User: The target is the antitoxin Xre/MbcA/ParS toxin-binding domain-containing protein from Pseudoalteromonas.

Target sequence: MDKHTNNILQQDPRKAARIALKVFLNIMDAWGVNLEQRQVFLSSPDRNEFEQWQQGNVESMNRDVIIRISYIIGIYKGLGLIFNDRSMADEWVNKPNKEFNDQSALEFMLGGDIEQLKQVREFVDGPFNFS

Starting minibinder: MTEKELIEKFRKLGGKVFKDLSDDEIKIVISSAYGISIKKLSFTELIEALILFDSEVEKVLKKQ

Expert: All structures and binding outcomes here are computed predictions, not measurements.

User: What does p.Leu13Met + p.Tyr34Phe + p.Lys59Arg do to the binder? Leu13 rests against target Gly80 and Leu81, its backbone hydrogen-bonding to Arg86. Tyr34 hydrogen-bonds to target Lys77, and Lys59 has no steady partner.

Expert: The variant ranks far worse, with no reliable docking. Losing leucine's fit or tyrosine's hydroxyl could be responsible. The starting design remains the template.

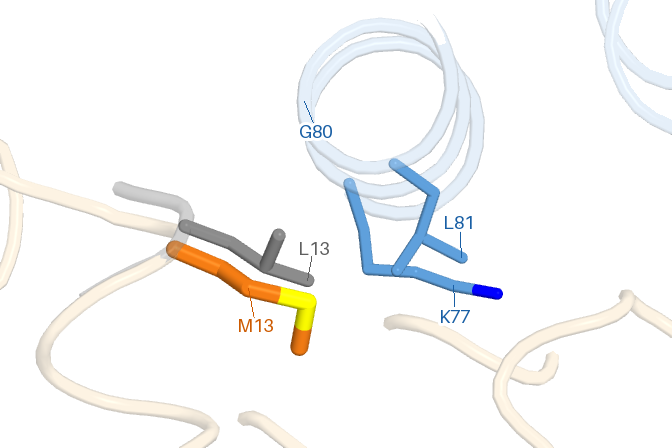
Binder p.Leu13Met by target Lys77, Gly80 and Leu81, with the old side chain gray, the new orange and the target blue. Only one of the repeated predictions is pictured each time, with dashes for its possible hydrogen bonds; some don't hold up in repeat predictions, and the text doesn't count them.

User: And p.Leu13Gln + p.Glu56Phe + p.Val57Ile? Glu56 forms a salt bridge with target Lys77 and touches Leu81, which Val57 grazes.

Expert: Predicted affinity is much lower, and the placement is uncertain. A polar group beside target Leu81 and the loss of Lys77's charge partner are both plausible costs.

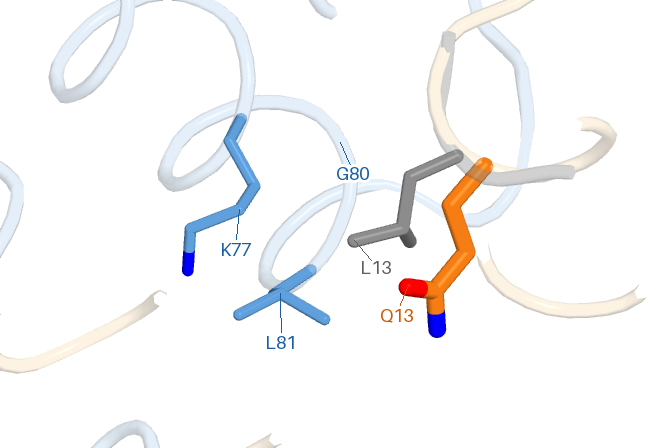
Binder p.Leu13Gln near target Lys77, Gly80 and Leu81.

User: What about p.Ser32Ile + p.Lys39Glu + p.Ser42Thr? Ser32, in the second helix, makes a backbone hydrogen bond with target Ser70. In the following loop, Lys39 touches target Ile66 and Ser42 brushes Gln10.

Expert: This ranks far better and becomes the template. Ile32 keeps the bond and nestles against target Ala20, Ser70 and Ile73, while Glu39 and Thr42 have no steady partners. Binder Val17 also gains target Ile27, and Phe53 gains Leu81. Filling a largely nonpolar hollow probably helps, though no edit is isolated.

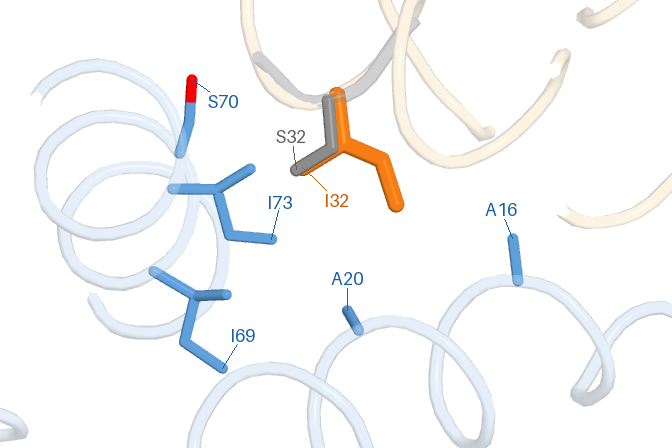
Binder p.Ser32Ile among target Ala20, Ser70 and Ile73.

User: From there, p.Ile32Val + p.Glu56Leu + p.Lys63Leu? Ile32 occupies that hollow, Glu56 pairs with target Lys77, and Lys63 skims target Gly126 and Pro127.

Expert: It underperforms heavily in silico. The binder shifts, and Val32 keeps isoleucine's partners, but neither new leucine engages the target. That makes the missing salt bridge a likely contributor.

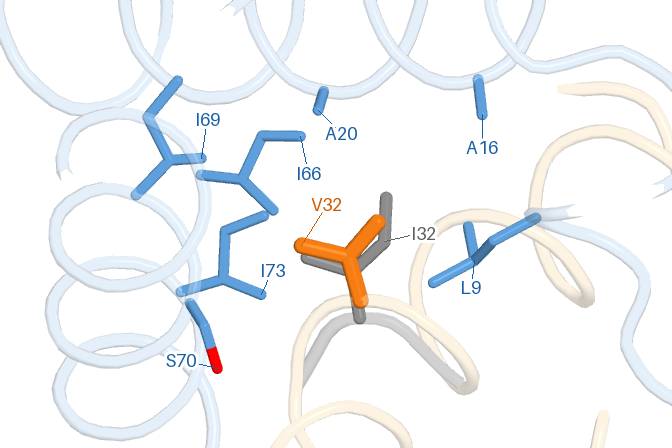
Binder p.Ile32Val among target Leu9, Ala20, Ser70 and Ile73.

User: How does p.Leu13Met + p.Gly14Gln + p.Val17Thr fare? Next to Leu13's site, Gly14's backbone bonds to target Tyr76, and Val17 lies against target Asn26, Ile27 and Tyr76.

Expert: Predicted affinity decreases sharply, and no dependable arrangement emerges. Glutamine may crowd glycine's close approach, while threonine makes a nonpolar contact more polar.

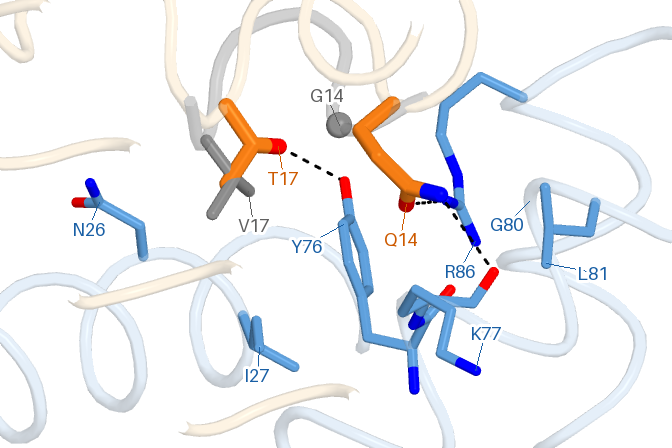
Binder p.Val17Thr + p.Gly14Gln near target Asn26, Ile27 and Tyr76.

User: Next is p.Phe18Leu + p.Phe53Ile + p.Lys59Glu. Phe18 leans on target Val23 and Tyr76, Phe53 on target Leu81, and Lys59 is unpartnered.

Expert: It ranks much worse, without a trustworthy docking. The smaller replacements may fail to cover what the aromatic rings cover.

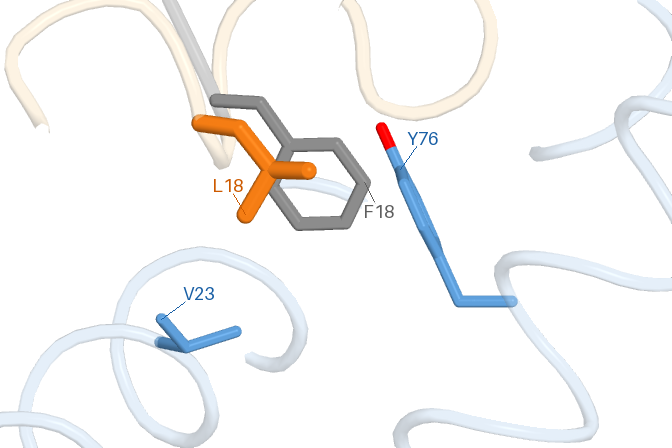
Binder p.Phe18Leu beside target Val23 and Tyr76.

User: And p.Leu13Gln + p.Val29Tyr + p.Phe43Leu? Leu13 meets target Gly80 and Leu81, Val29 meets target Val23, and Phe43 has no lasting contact.

Expert: These edits are expected to reduce affinity greatly, and the binder's position is unresolved. Tyrosine may be too bulky for valine's space, though polar Gln13 is also suspect.

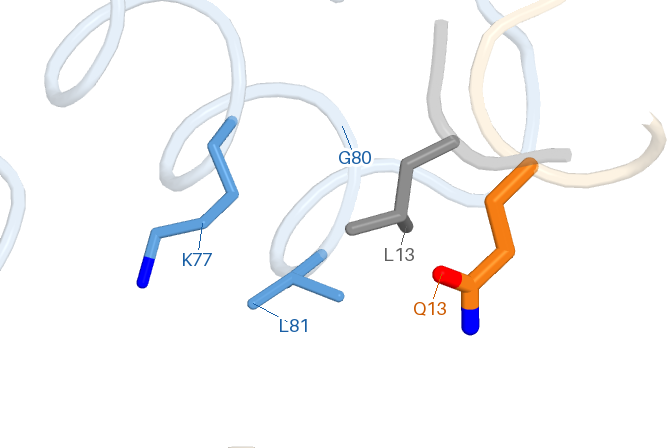
Binder p.Leu13Gln near target Lys77, Gly80 and Leu81.

User: What of p.Gly14Ile + p.Ile38Gly + p.Thr42Ser? Gly14 bonds to target Tyr76, Ile38 covers target Ala16 and Ile66, and Thr42 is unengaged.

Expert: Predicted affinity is far lower, with no convincing complex. The edits plausibly add bulk where space is tight and strip it from a useful hydrophobic contact.

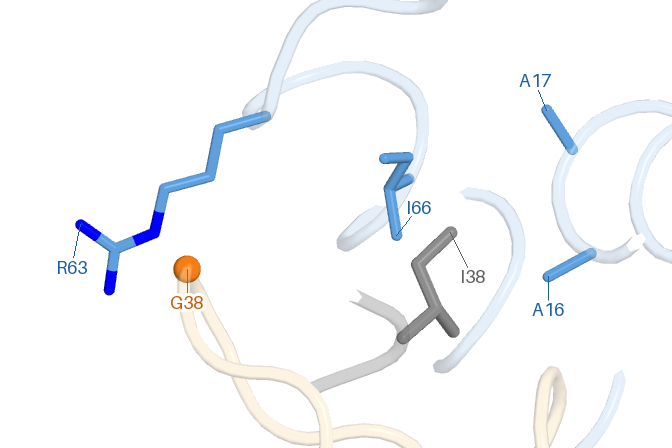
Binder p.Ile38Gly, overlaid on the template's pose, near target Ala16, Ala17, Arg63 and Ile66.

User: Consider p.Ala33Arg + p.Glu39Asp + p.Leu46Pro. Ala33 touches target Ile73 and bonds through its backbone to Arg121. Glu39 is unpartnered, and Leu46 grazes target Ile8.

Expert: The variant ranks far worse. Arg33 forms a salt bridge with target Asp125 but sits near the like-charged Arg121. The binder moves, and Phe18 loses target Val23 and Tyr76. Charge repulsion, or proline distorting the third helix, could outweigh the new bridge.

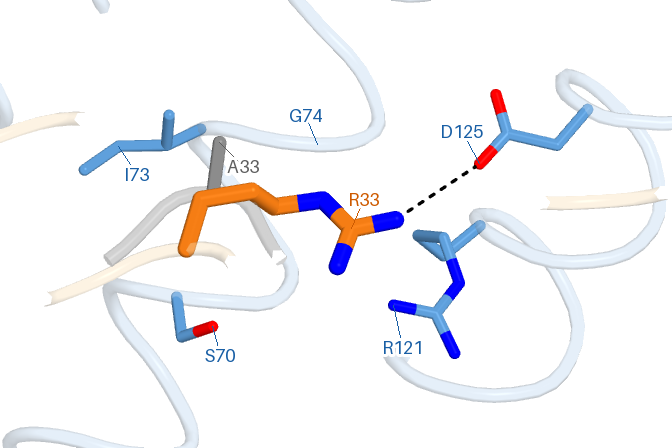
Binder p.Ala33Arg by target Ile73, Arg121 and Asp125.

User: How about p.Leu13Tyr + p.Val17Glu + p.Ile32Pro? The old residues contact target Leu81, Ile27 and Ala20, respectively, among others.

Expert: It underperforms badly in silico and yields no credible placement. Tyrosine adds bulk, glutamate brings charge to a hydrophobic contact, and proline may kink the second helix, so any could be responsible.

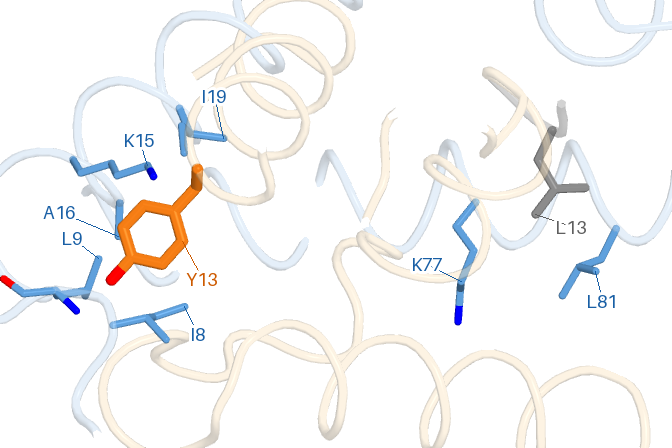
Binder p.Leu13Tyr, overlaid on the template's pose, with target residues including Lys77 and Leu81.

User: And p.Tyr34Phe + p.Ile38Asp + p.Thr42Gly? Tyr34 bonds to target Lys77, Ile38 covers target Ala16 and Ile66, and Thr42 has no partner.

Expert: Predicted affinity decreases steeply. In a shifted complex, Phe34 touches target Lys77 without the hydrogen bond, Asp38 disengages, and binder Glu56 loses its salt bridge. Both the polar grip on that lysine and the loop's hydrophobic contact seem to matter.

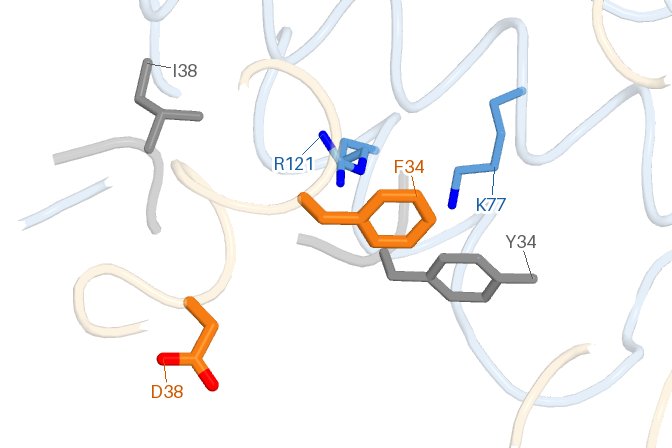
Binder p.Ile38Asp + p.Tyr34Phe with target Lys77 and Arg121, the old binder overlaid on the new pose.

User: What happens with p.Gly15Tyr + p.Phe18Tyr + p.Glu39Lys? Gly15 brushes target Arg86, Phe18 contacts target Val23 and Tyr76, and Glu39 makes no steady contact.

Expert: It ranks much worse. The binder shifts, Tyr18 keeps only target Val23, and Tyr15 and Lys39 find no partners. The added hydroxyl may fit poorly, or replacing glycine may strain the loop.

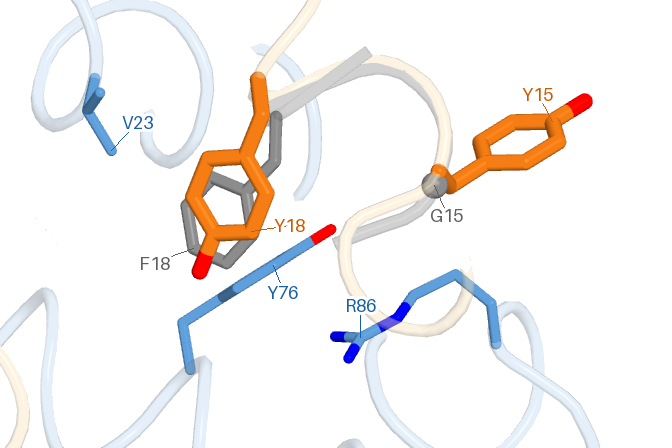
Binder p.Phe18Tyr + p.Gly15Tyr near target Val23, Tyr76 and Arg86.

User: Then p.Leu21Phe + p.Ile38Val + p.Lys63Phe? Leu21 lightly touches target Lys22 and Val23, Ile38 covers target Ala16 and Ile66, and Lys63 skims target Gly126 and Pro127.

Expert: Predicted affinity is much lower. Phe21 meets its neighbors more fully, but the binder shifts, Val38 and Phe63 lack steady contacts, and Phe18 leaves target Tyr76. Valine may be too short for this loop position.

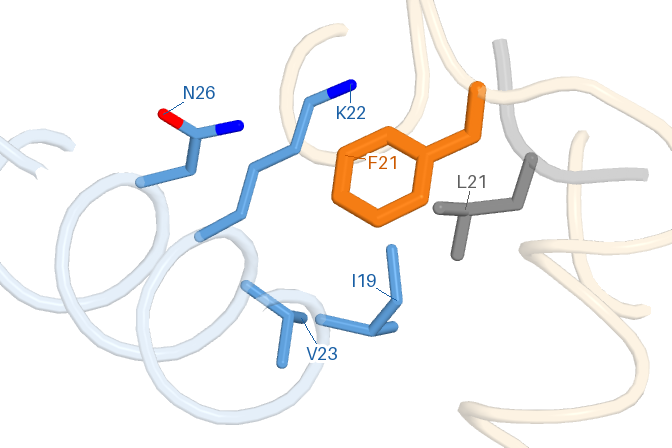
Binder p.Leu21Phe beside target Lys22 and Val23.

User: What about p.Leu13Asn + p.Phe43Arg + p.Gln64Gly? Only Leu13 has steady partners: target Gly80, Leu81 and Arg86.

Expert: This underperforms by a wide margin in silico. Asn13 keeps those partners and adds a hydrogen bond to target Gly80's backbone, yet the binder shifts and Ile38 loses its contacts. Leucine's nonpolar shape may be worth more than the extra bond.

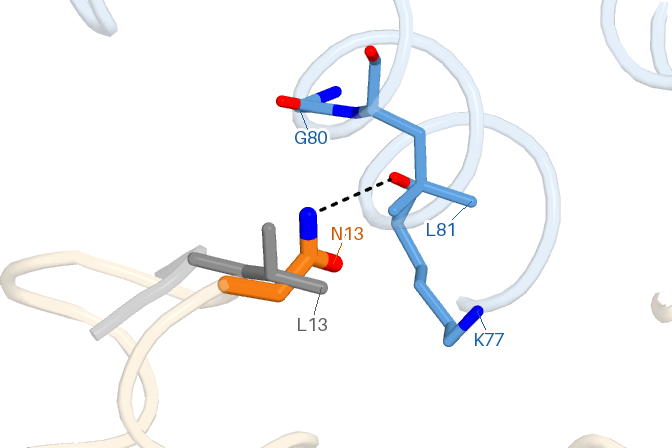
Binder p.Leu13Asn by target Lys77, Gly80 and Leu81.

User: And p.Ile28Trp + p.Leu41Ile + p.Leu46Phe? Ile28 sits against target Ile8, Ala16 and Ile19. Leu41 grazes target Ile8, Leu9 and Ala16, and Leu46 grazes Ile8.

Expert: The combination is expected to reduce affinity markedly. Trp28 trades target Ile8 for Lys15, and neither Ile41 nor Phe46 reaches Ile8. Tryptophan may be oversized here.

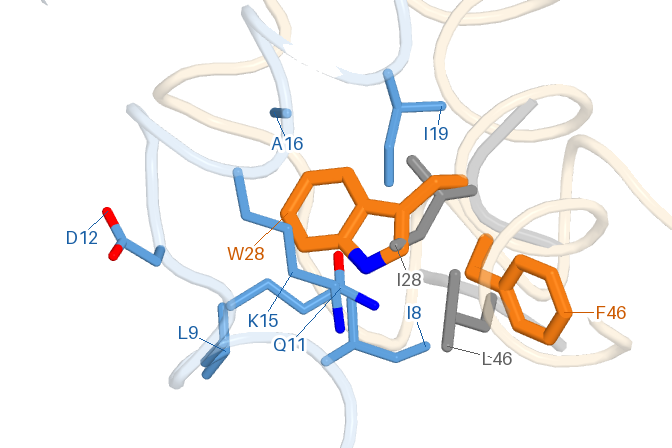
Binder p.Ile28Trp + p.Leu46Phe around target Ile8, Lys15, Ala16 and Ile19.

User: How does p.Phe43Asp + p.Leu46Ile + p.Ser55Lys do? All lie in the third helix, where Leu46 grazes target Ile8 and the others lack steady contacts.

Expert: Predicted affinity increases, making this the template. Asp43 only brushes target Asn6, Ile46 and Lys55 have no steady partners, and binder Ile32 loses target Ile73, so the contacts do not explain the gain. Aspartate near the helix's start might stabilize the binder itself.

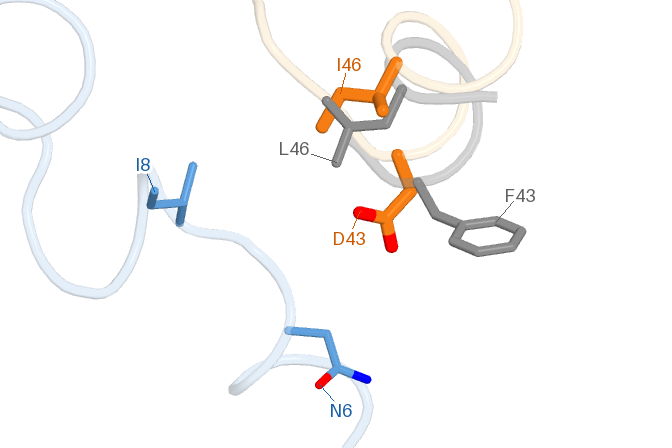
Binder p.Phe43Asp + p.Leu46Ile near target Asn6 and Ile8.

User: Which design is best overall, and what does this target want?

Expert: The best carries p.Ser32Ile + p.Lys39Glu + p.Ser42Thr + p.Phe43Asp + p.Leu46Ile + p.Ser55Lys. It ranks far better than the start, with a confidently predicted interface.

Final sequence: MTEKELIEKFRKLGGKVFKDLSDDEIKIVISIAYGISIEKLTDTEIIEALILFDKEVEKVLKKQ

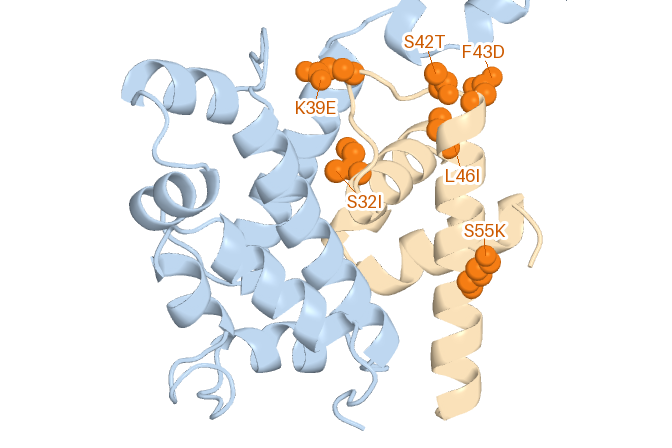
The final complex, target pale blue and binder pale orange, with side chains differing from the start as orange spheres.

The predictions favor closely fitted nonpolar side chains on the binder: Leu13 and Phe53 at target Leu81, Val17 and Phe18 at target Tyr76, Ile28 at target Ile19, Val29 at target Val23, Ile32 at target Ala20, and Ile38 at target Ala16 and Ile66. They also favor keeping binder Gly14 and Ala33 small, and giving target Lys77 a hydrogen bond from Tyr34 and a salt bridge from Glu56.

They disfavor polar or oversized replacements at the hydrophobic contacts, shortening binder Ile38, removing target Lys77's polar partners, and placing proline in helices. Because the edits always come in groups, each single-position preference remains an inference.